Interviewer: The target is a DUF4325 domain-containing protein from Eubacteriales: MSKIIDVAEVIGSPSALTQEQGEKIYSIITDSMSREEGVTLDFENVESMISPFLNTAIGQLYGSFSPEIISSYLHVENFPDAKQSTLKIVIDNAKKYYSNKERYTTTVKDVIG

The starting design is an 84-residue minibinder: SISVEEALEIVAEALEKGKLSEKEANKLAKLLLSAFLKEIGDYKAAVDKISIELAKLLKEGKESEQDVDNIAYHVYYLVKEMEQ

The predicted pose of the binder on its target:
């Protein structure tokens, strides 16, 4: 029922840093969820990780799926203890972003100048 | 406008001080994004290059890990909004 995905193998690196790498994982998750199949991400071989990867791979899901559906189909295993709080922050920020976009629209104006 | 190198030096100094507020992290993210977009011109490529450069700074000082992640959050969402 649930397939197990070796994250480091899919992205081709023990370092999960980029949005590009995150898109690969996101595509696998959304494909499985669209088929009503569970998916488990195995982080055993991931040695380093920063938030753009997690925002893209997992956070982005909250733009298309309810938290209840995500929690029903998406599971993680061997997630680094040192990054547990980062994952929580990624999820919390994604929920805020996709429910309230006005805050970030103002910020984009400041960057462009 | 500043170069990529100058932007990274400013960020490195801020990371050495540590304990960045959300406002400070956002300001640094805007600085990085402005500099990298001038050089690269593609939003996704700029985010990924910024992520790689931030990861290099993280290796130099573990104390900055939370601040690096926070700057990276702001870079990601700034660009996400611009692409949509």
């Amino acid at each position: 029922m649930s397939k197990i995905i070796d994250v480091a193998e899919v992205i081709g690196s023990p370092s999960a840093l980029t949005q590009e790498q995150g898109e690969k994982i996101y595509s696998i998750i959304t494909d499985s969820m669209s088929r009503e199949e569970g998916v488990t991400l195995d982080f055993e071989n991931v040695e380093s990780m920063i938030s753009p990867f997690l925002n893209t791979a997992i956070g982005q899901l909250y733009g298309s799926f309810s938290p209840e559906i995500i929690s029903s189909y998406l599971h993680v295993e061997n997630f680094p203890d040192a990054k547990q709080s980062t994952l929580k922050i990624v999820i919390d920020n994604a929920k805020k972003y996709y429910s309230n976009k006005e805050r970030y629209t103002t910020t984009v104006k400041d960057v462009i100048g | 406008s500043i170069s990529v190198e100058e932007a990274l030096e400013i960020v490195a100094e801020a990371l050495e001080k540590g304990k960045l507020s959300e406002k400070e992290a956002n300001k640094l993210a805007k600085l990085l994004l402005s500099a990298f977009l001038k050089e690269i011109g593609d939003y996704k490529a700029a985010v990924d290059k910024i992520s790689i450069e931030l990861a290099k700074l993280l290796k130099e000082g573990k104390e900055s890990e939370q601040d690096v992640d926070n700057i990276a959050y702001h870079v990601y969402y700034l660009v996400k909004e611009m692409e949509q």

How does it sit?

Designer: All structures and outcomes here are predictions, not experimental results. The binder's third helix sets Asp48 against target residues Thr18 to Glu20. Along its fourth helix, Asp69 meets the target's Ser51 and Lys83, Ala72 rests on its Pro52, and Tyr77, Lys80 and Glu81 gather around its Tyr97.

Interviewer: Would mutating the binder's tyrosine 73 to tryptophan be worth keeping?

Designer: Yes, predicted binding improves, making this the running best. The residue trades contact with target Ile89 for Asn93, and its backbone hydrogen-bonds to target Ser51. The larger ring may reach farther along the target helix.

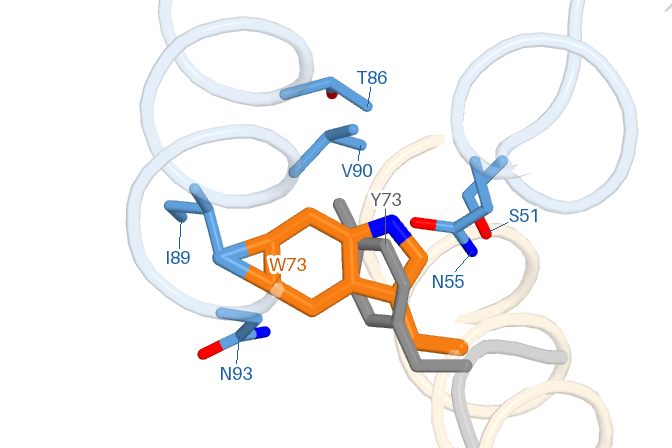
Tyrosine 73 (gray) to tryptophan (orange), with target residues including Ser51, Ile89 and Asn93 in blue. Dashes in these pictures mark polar contacts in a single prediction; the text goes by what most predictions agree on, which may be fewer bonds.

Interviewer: What is the expected affinity change for lysine 80 to glutamine?

Designer: A decrease, so lysine stays. Glutamine hydrogen-bonds to target Gln19 but gives up target Tyr97, whose ring probably suits lysine's long hydrocarbon stem.

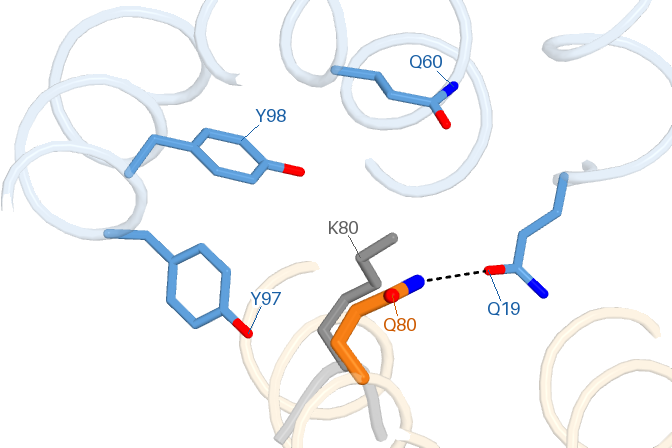
Lysine 80 to glutamine, with target Gln19 and Tyr97.

Interviewer: Which way does affinity move with leucine 33 to methionine, aspartate 48 to threonine and methionine 82 to valine?

Designer: Sharply downward in the prediction, so all are dropped. No reliable pose emerges. Of these positions, only Asp48 has steady contacts beforehand, touching target Thr18 and hydrogen-bonding to the Gln19 backbone. That makes its loss the suspect, though this variant cannot isolate it.

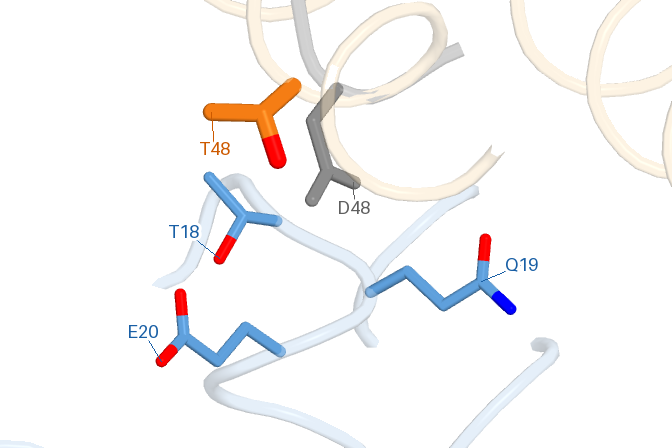
Aspartate 48 to threonine, with target Thr18, Gln19 and Glu20.

Interviewer: Would aspartate 48 to leucine, alone, be worth adopting?

Designer: No, predicted binding declines steeply, and the binder's placement is again uncertain. Leucine's side chain cannot hydrogen-bond to the target backbone, which apparently matters more than relieving repulsion from target Glu20.

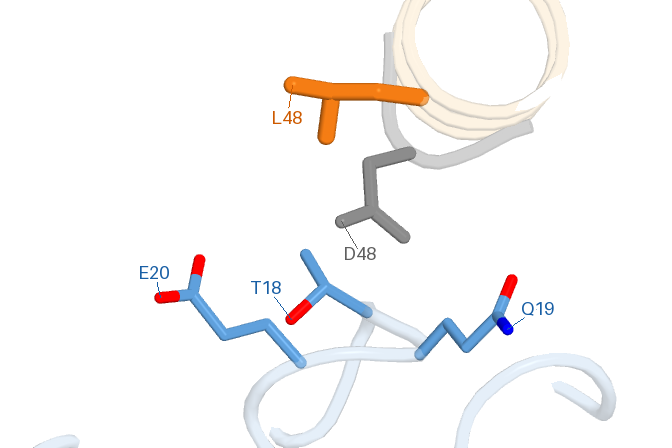
Aspartate 48 to leucine, with target Thr18, Gln19 and Glu20.

Interviewer: What change is expected from glutamate 65 to glutamine?

Designer: A drop in predicted affinity, so glutamate remains. In the running best it only grazes target Ala82 and Lys83, whereas glutamine rests against Lys83 and hydrogen-bonds to the target's Met49 backbone. Those contacts don't explain the drop, though losing a negative charge near lysine might.

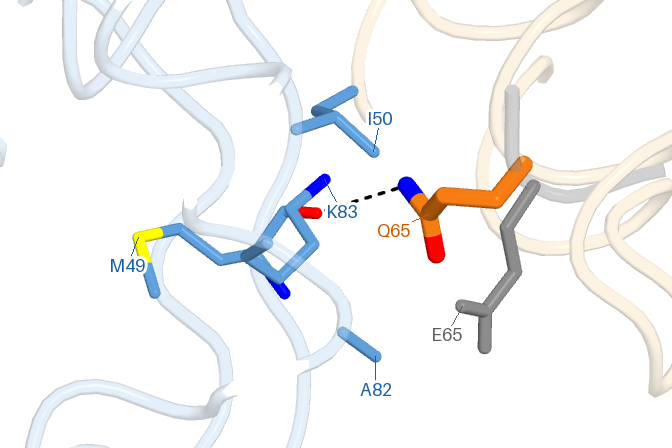
Glutamate 65 to glutamine, with target Met49, Ala82 and Lys83.

Interviewer: Where does affinity go with tryptophan 73 to methionine?

Designer: Strongly upward, as modelled, giving a new running best. Methionine keeps the backbone hydrogen bond to target Ser51 and settles against Ser51 and Ile89 instead of Asn93. A flexible, nonpolar chain seems to fit here better than a rigid ring.

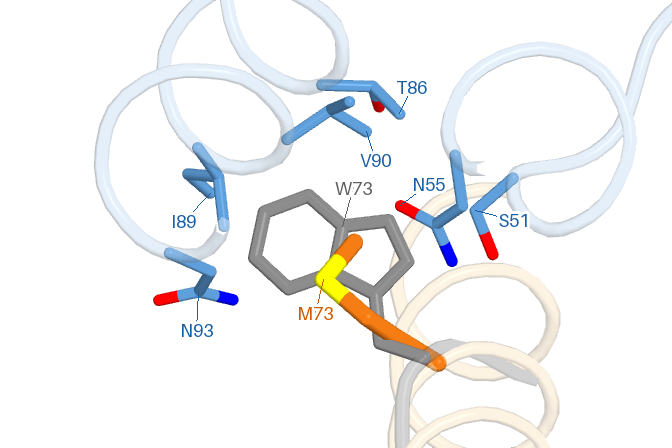
Tryptophan 73 to methionine, with target Ser51, Ile89 and Asn93.

Interviewer: Is tyrosine 77 to serine a mutation to keep?

Designer: No, computed binding is far weaker. Tyrosine lies against target Asn93 and Tyr97, while serine, presumably too short, makes no lasting contact. The pose also shifts, and binder Asp69 loses its hold on target Thr86.

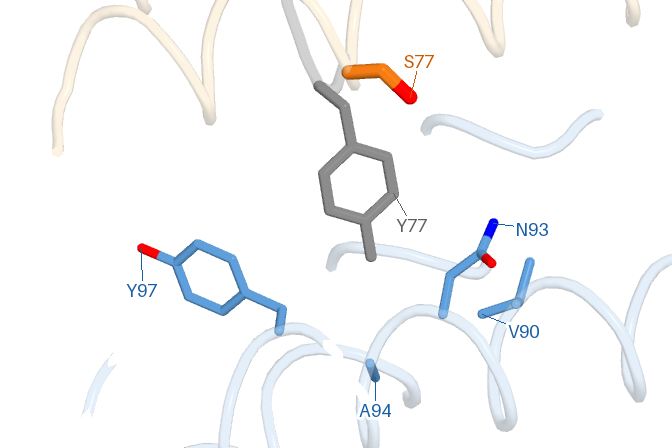
Tyrosine 77 to serine, with target Asn93, Ala94 and Tyr97.

Interviewer: What should we expect from alanine 72 to histidine?

Designer: A large decrease in predicted affinity, so it is discarded. Histidine keeps target Pro52 and adds Ile50, but the binder's third helix loses contacts with target Leu17, Thr18 and Glu20. A polar ring may fit this nonpolar patch awkwardly and nudge that helix away.

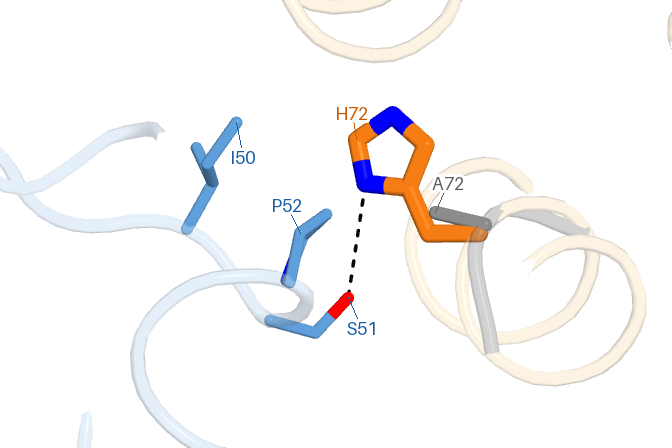
Alanine 72 to histidine, the old binder overlaid on the new pose, with target Ile50, Ser51 and Pro52.

Interviewer: Which direction does affinity take with tyrosine 43 to proline, alanine 72 to leucine and leucine 78 to methionine?

Designer: Upward, by prediction, and all three join the running best. Leu72 covers target Ile50 as well as Pro52, while positions 43 and 78 have no steady target contact before or after. Binder Asp48 also gains a hydrogen bond to target Gln19. Leucine's nonpolar fit is a plausible cause, but the credit belongs to the set.

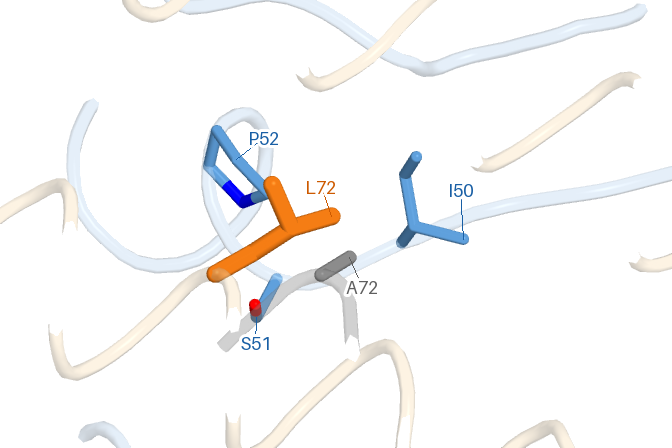
Alanine 72 to leucine, with target Ile50, Ser51 and Pro52.

Interviewer: Would lysine 30 to phenylalanine be worth having?

Designer: Not especially; predicted binding barely changes, and lysine stays. Neither side chain engages the target consistently from this spot on the second helix.

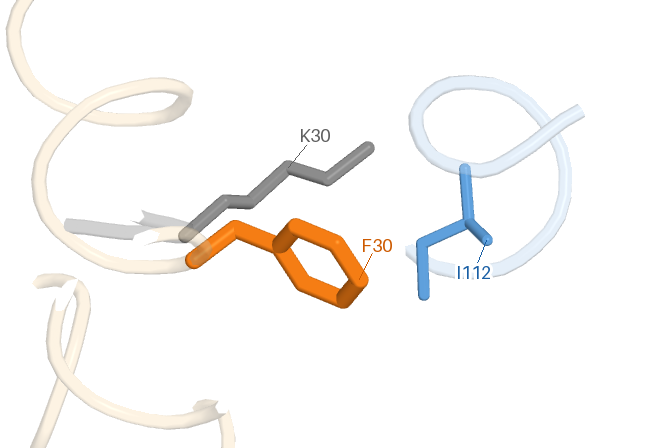
Lysine 30 to phenylalanine, with target Ile112.

Interviewer: What is the expected change for aspartate 48 to leucine in the present running best?

Designer: A large fall in computed affinity, so aspartate stays. Leucine still touches target Thr18 but forfeits the hydrogen bonds to Gln19 and Glu20. Those residues begin a target helix, where exposed backbone amides probably favor a carboxylate.

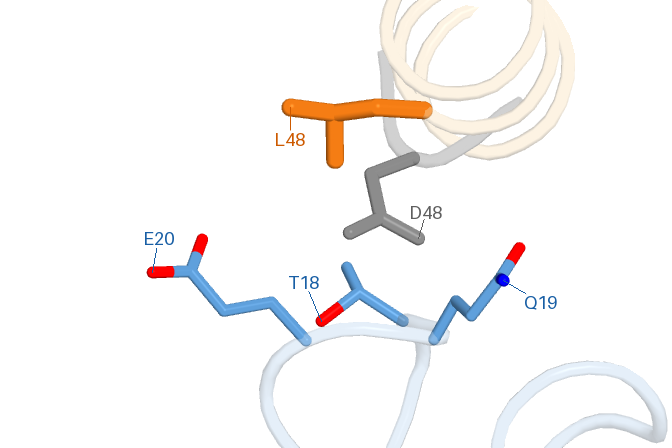
Aspartate 48 to leucine, with target Thr18, Gln19 and Glu20.

Interviewer: How does affinity move with glutamine 66 to glutamate plus aspartate 69 to serine?

Designer: Far downward in the model, and neither is kept. Serine preserves the hydrogen bonds with target Ser51 but loses the salt bridge to Lys83 and the contacts with Thr86. Position 66 loses only a faint touch on target Ser85. Removing Asp69 looks costlier, though the effects aren't separated.

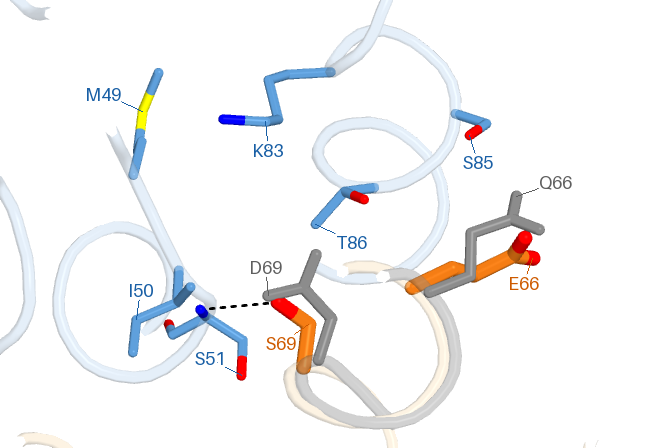
Aspartate 69 to serine and glutamine 66 to glutamate, with target Ser51, Lys83, Ser85 and Thr86.

Interviewer: Would valine 47 to leucine with glutamate 81 to glycine be worth keeping?

Designer: Yes, predicted binding improves, and the pair enters the running best. Leu47 keeps target Gln19 and also reaches Pro52. Gly81 replaces glutamate's contacts at target Thr105 with a backbone-to-backbone hydrogen bond to Thr106. The binder's second helix gains contacts with target Asp110 and Val111, although some around Leu17 and Gln19 disappear. Either leucine's reach or glycine's compactness could be responsible.

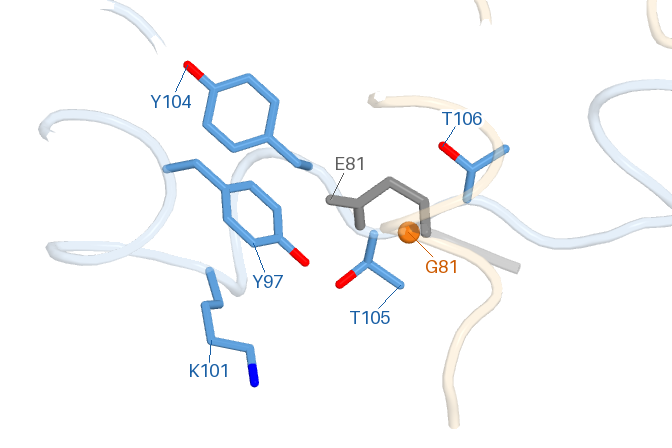
Glutamate 81 to glycine, with target Thr105 and Thr106.

Interviewer: What affinity change is expected for methionine 73 to tyrosine with lysine 80 to phenylalanine?

Designer: A decrease, so the running best stands. Tyrosine touches target Ser51 and Ile89, as methionine does, while Phe80 exchanges packing against target Tyr97 for a backbone hydrogen bond to it. Binder Asp69 also loses its hydrogen bond to target Thr86. Earlier variants suggest both mutations could contribute.

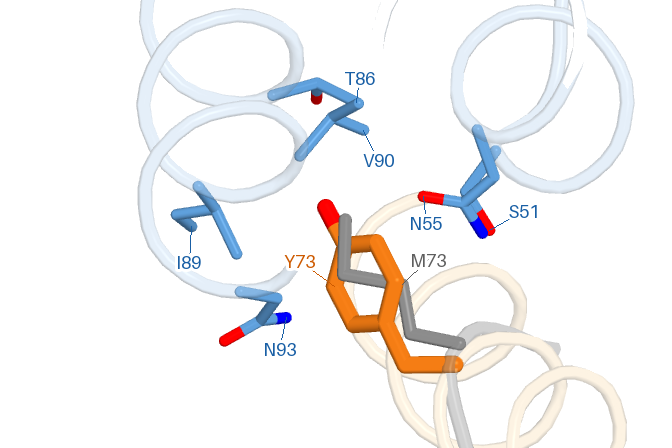
Methionine 73 to tyrosine, with target Ser51, Thr86 and Ile89.

Interviewer: Which way does lysine 30 to arginine move affinity?

Designer: Nowhere to speak of in the prediction, so lysine remains. It now hydrogen-bonds to the target's Asp110 backbone and touches Val111. Arginine holds neither contact, suggesting they contribute little.

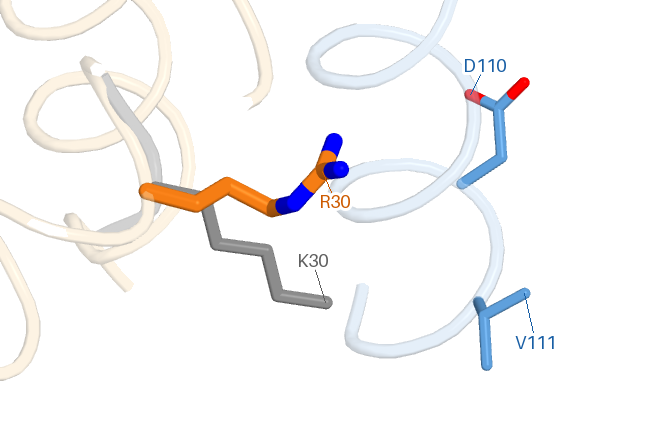
Lysine 30 to arginine, with target Asp110 and Val111.

Interviewer: Should leucine 72 to arginine with tyrosine 76 to phenylalanine be adopted?

Designer: No, modelled binding declines greatly. Arg72 still meets target Ile50 and Pro52, and Phe76 keeps target Asn55 while adding Gln19, so these contacts explain little. A charge on the nonpolar patch may be costly, but so may the missing hydroxyl.

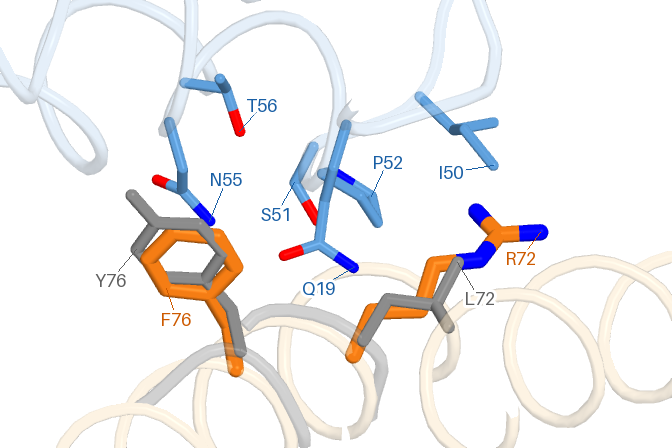
Leucine 72 to arginine and tyrosine 76 to phenylalanine, with target Gln19, Ile50, Pro52 and Asn55.

Interviewer: Which design comes out best overall?

Designer: The one carrying Pro43, Leu47, Leu72, Met73, Met78 and Gly81. It is predicted to bind far better than the start, with a confidently modelled interface: SISVEEALEIVAEALEKGKLSEKEANKLAKLLLSAFLKEIGDPKAALDKISIELAKLLKEGKESEQDVDNILMHVYYMVKGMEQ

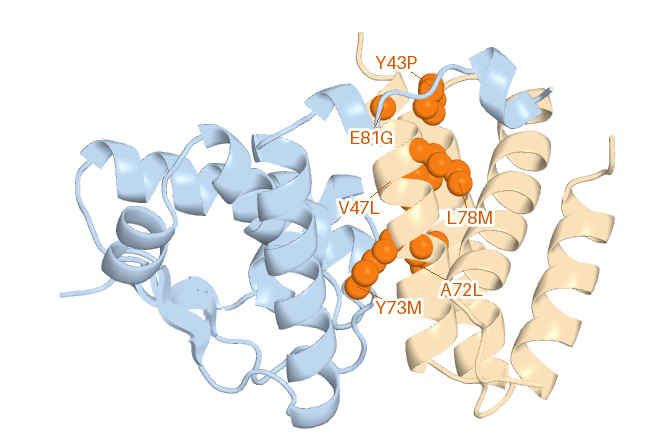
The final complex, with the target pale blue, the binder pale orange and side chains that differ from the start as orange spheres.

Interviewer: So what does this target want from a binder?

Designer: The predictions favor aspartate at binder position 48, hydrogen-bonding to the target's Gln19 and Glu20 backbone despite the nearby like charge. Aspartate at 69, facing target Lys83 and Thr86, appears to be another anchor, though that evidence comes from a paired mutation. Nearby, glutamate beats glutamine at 65.

They also favor flexible methionine over tyrosine or tryptophan at 73, against target Ser51 and Ile89, and probably nonpolar leucine at 72, over target Ile50 and Pro52. The target's Tyr97 is best served by tyrosine's ring at 77 and lysine's long chain at 80. Leu47 and Gly81 help as a pair, with the interface extending along the target's C-terminal end, while position 30 tolerates the changes tried.

On these predictions, avoid stripping the acidic anchors, shrinking 77 to serine, or placing bulky polar or charged side chains at 72.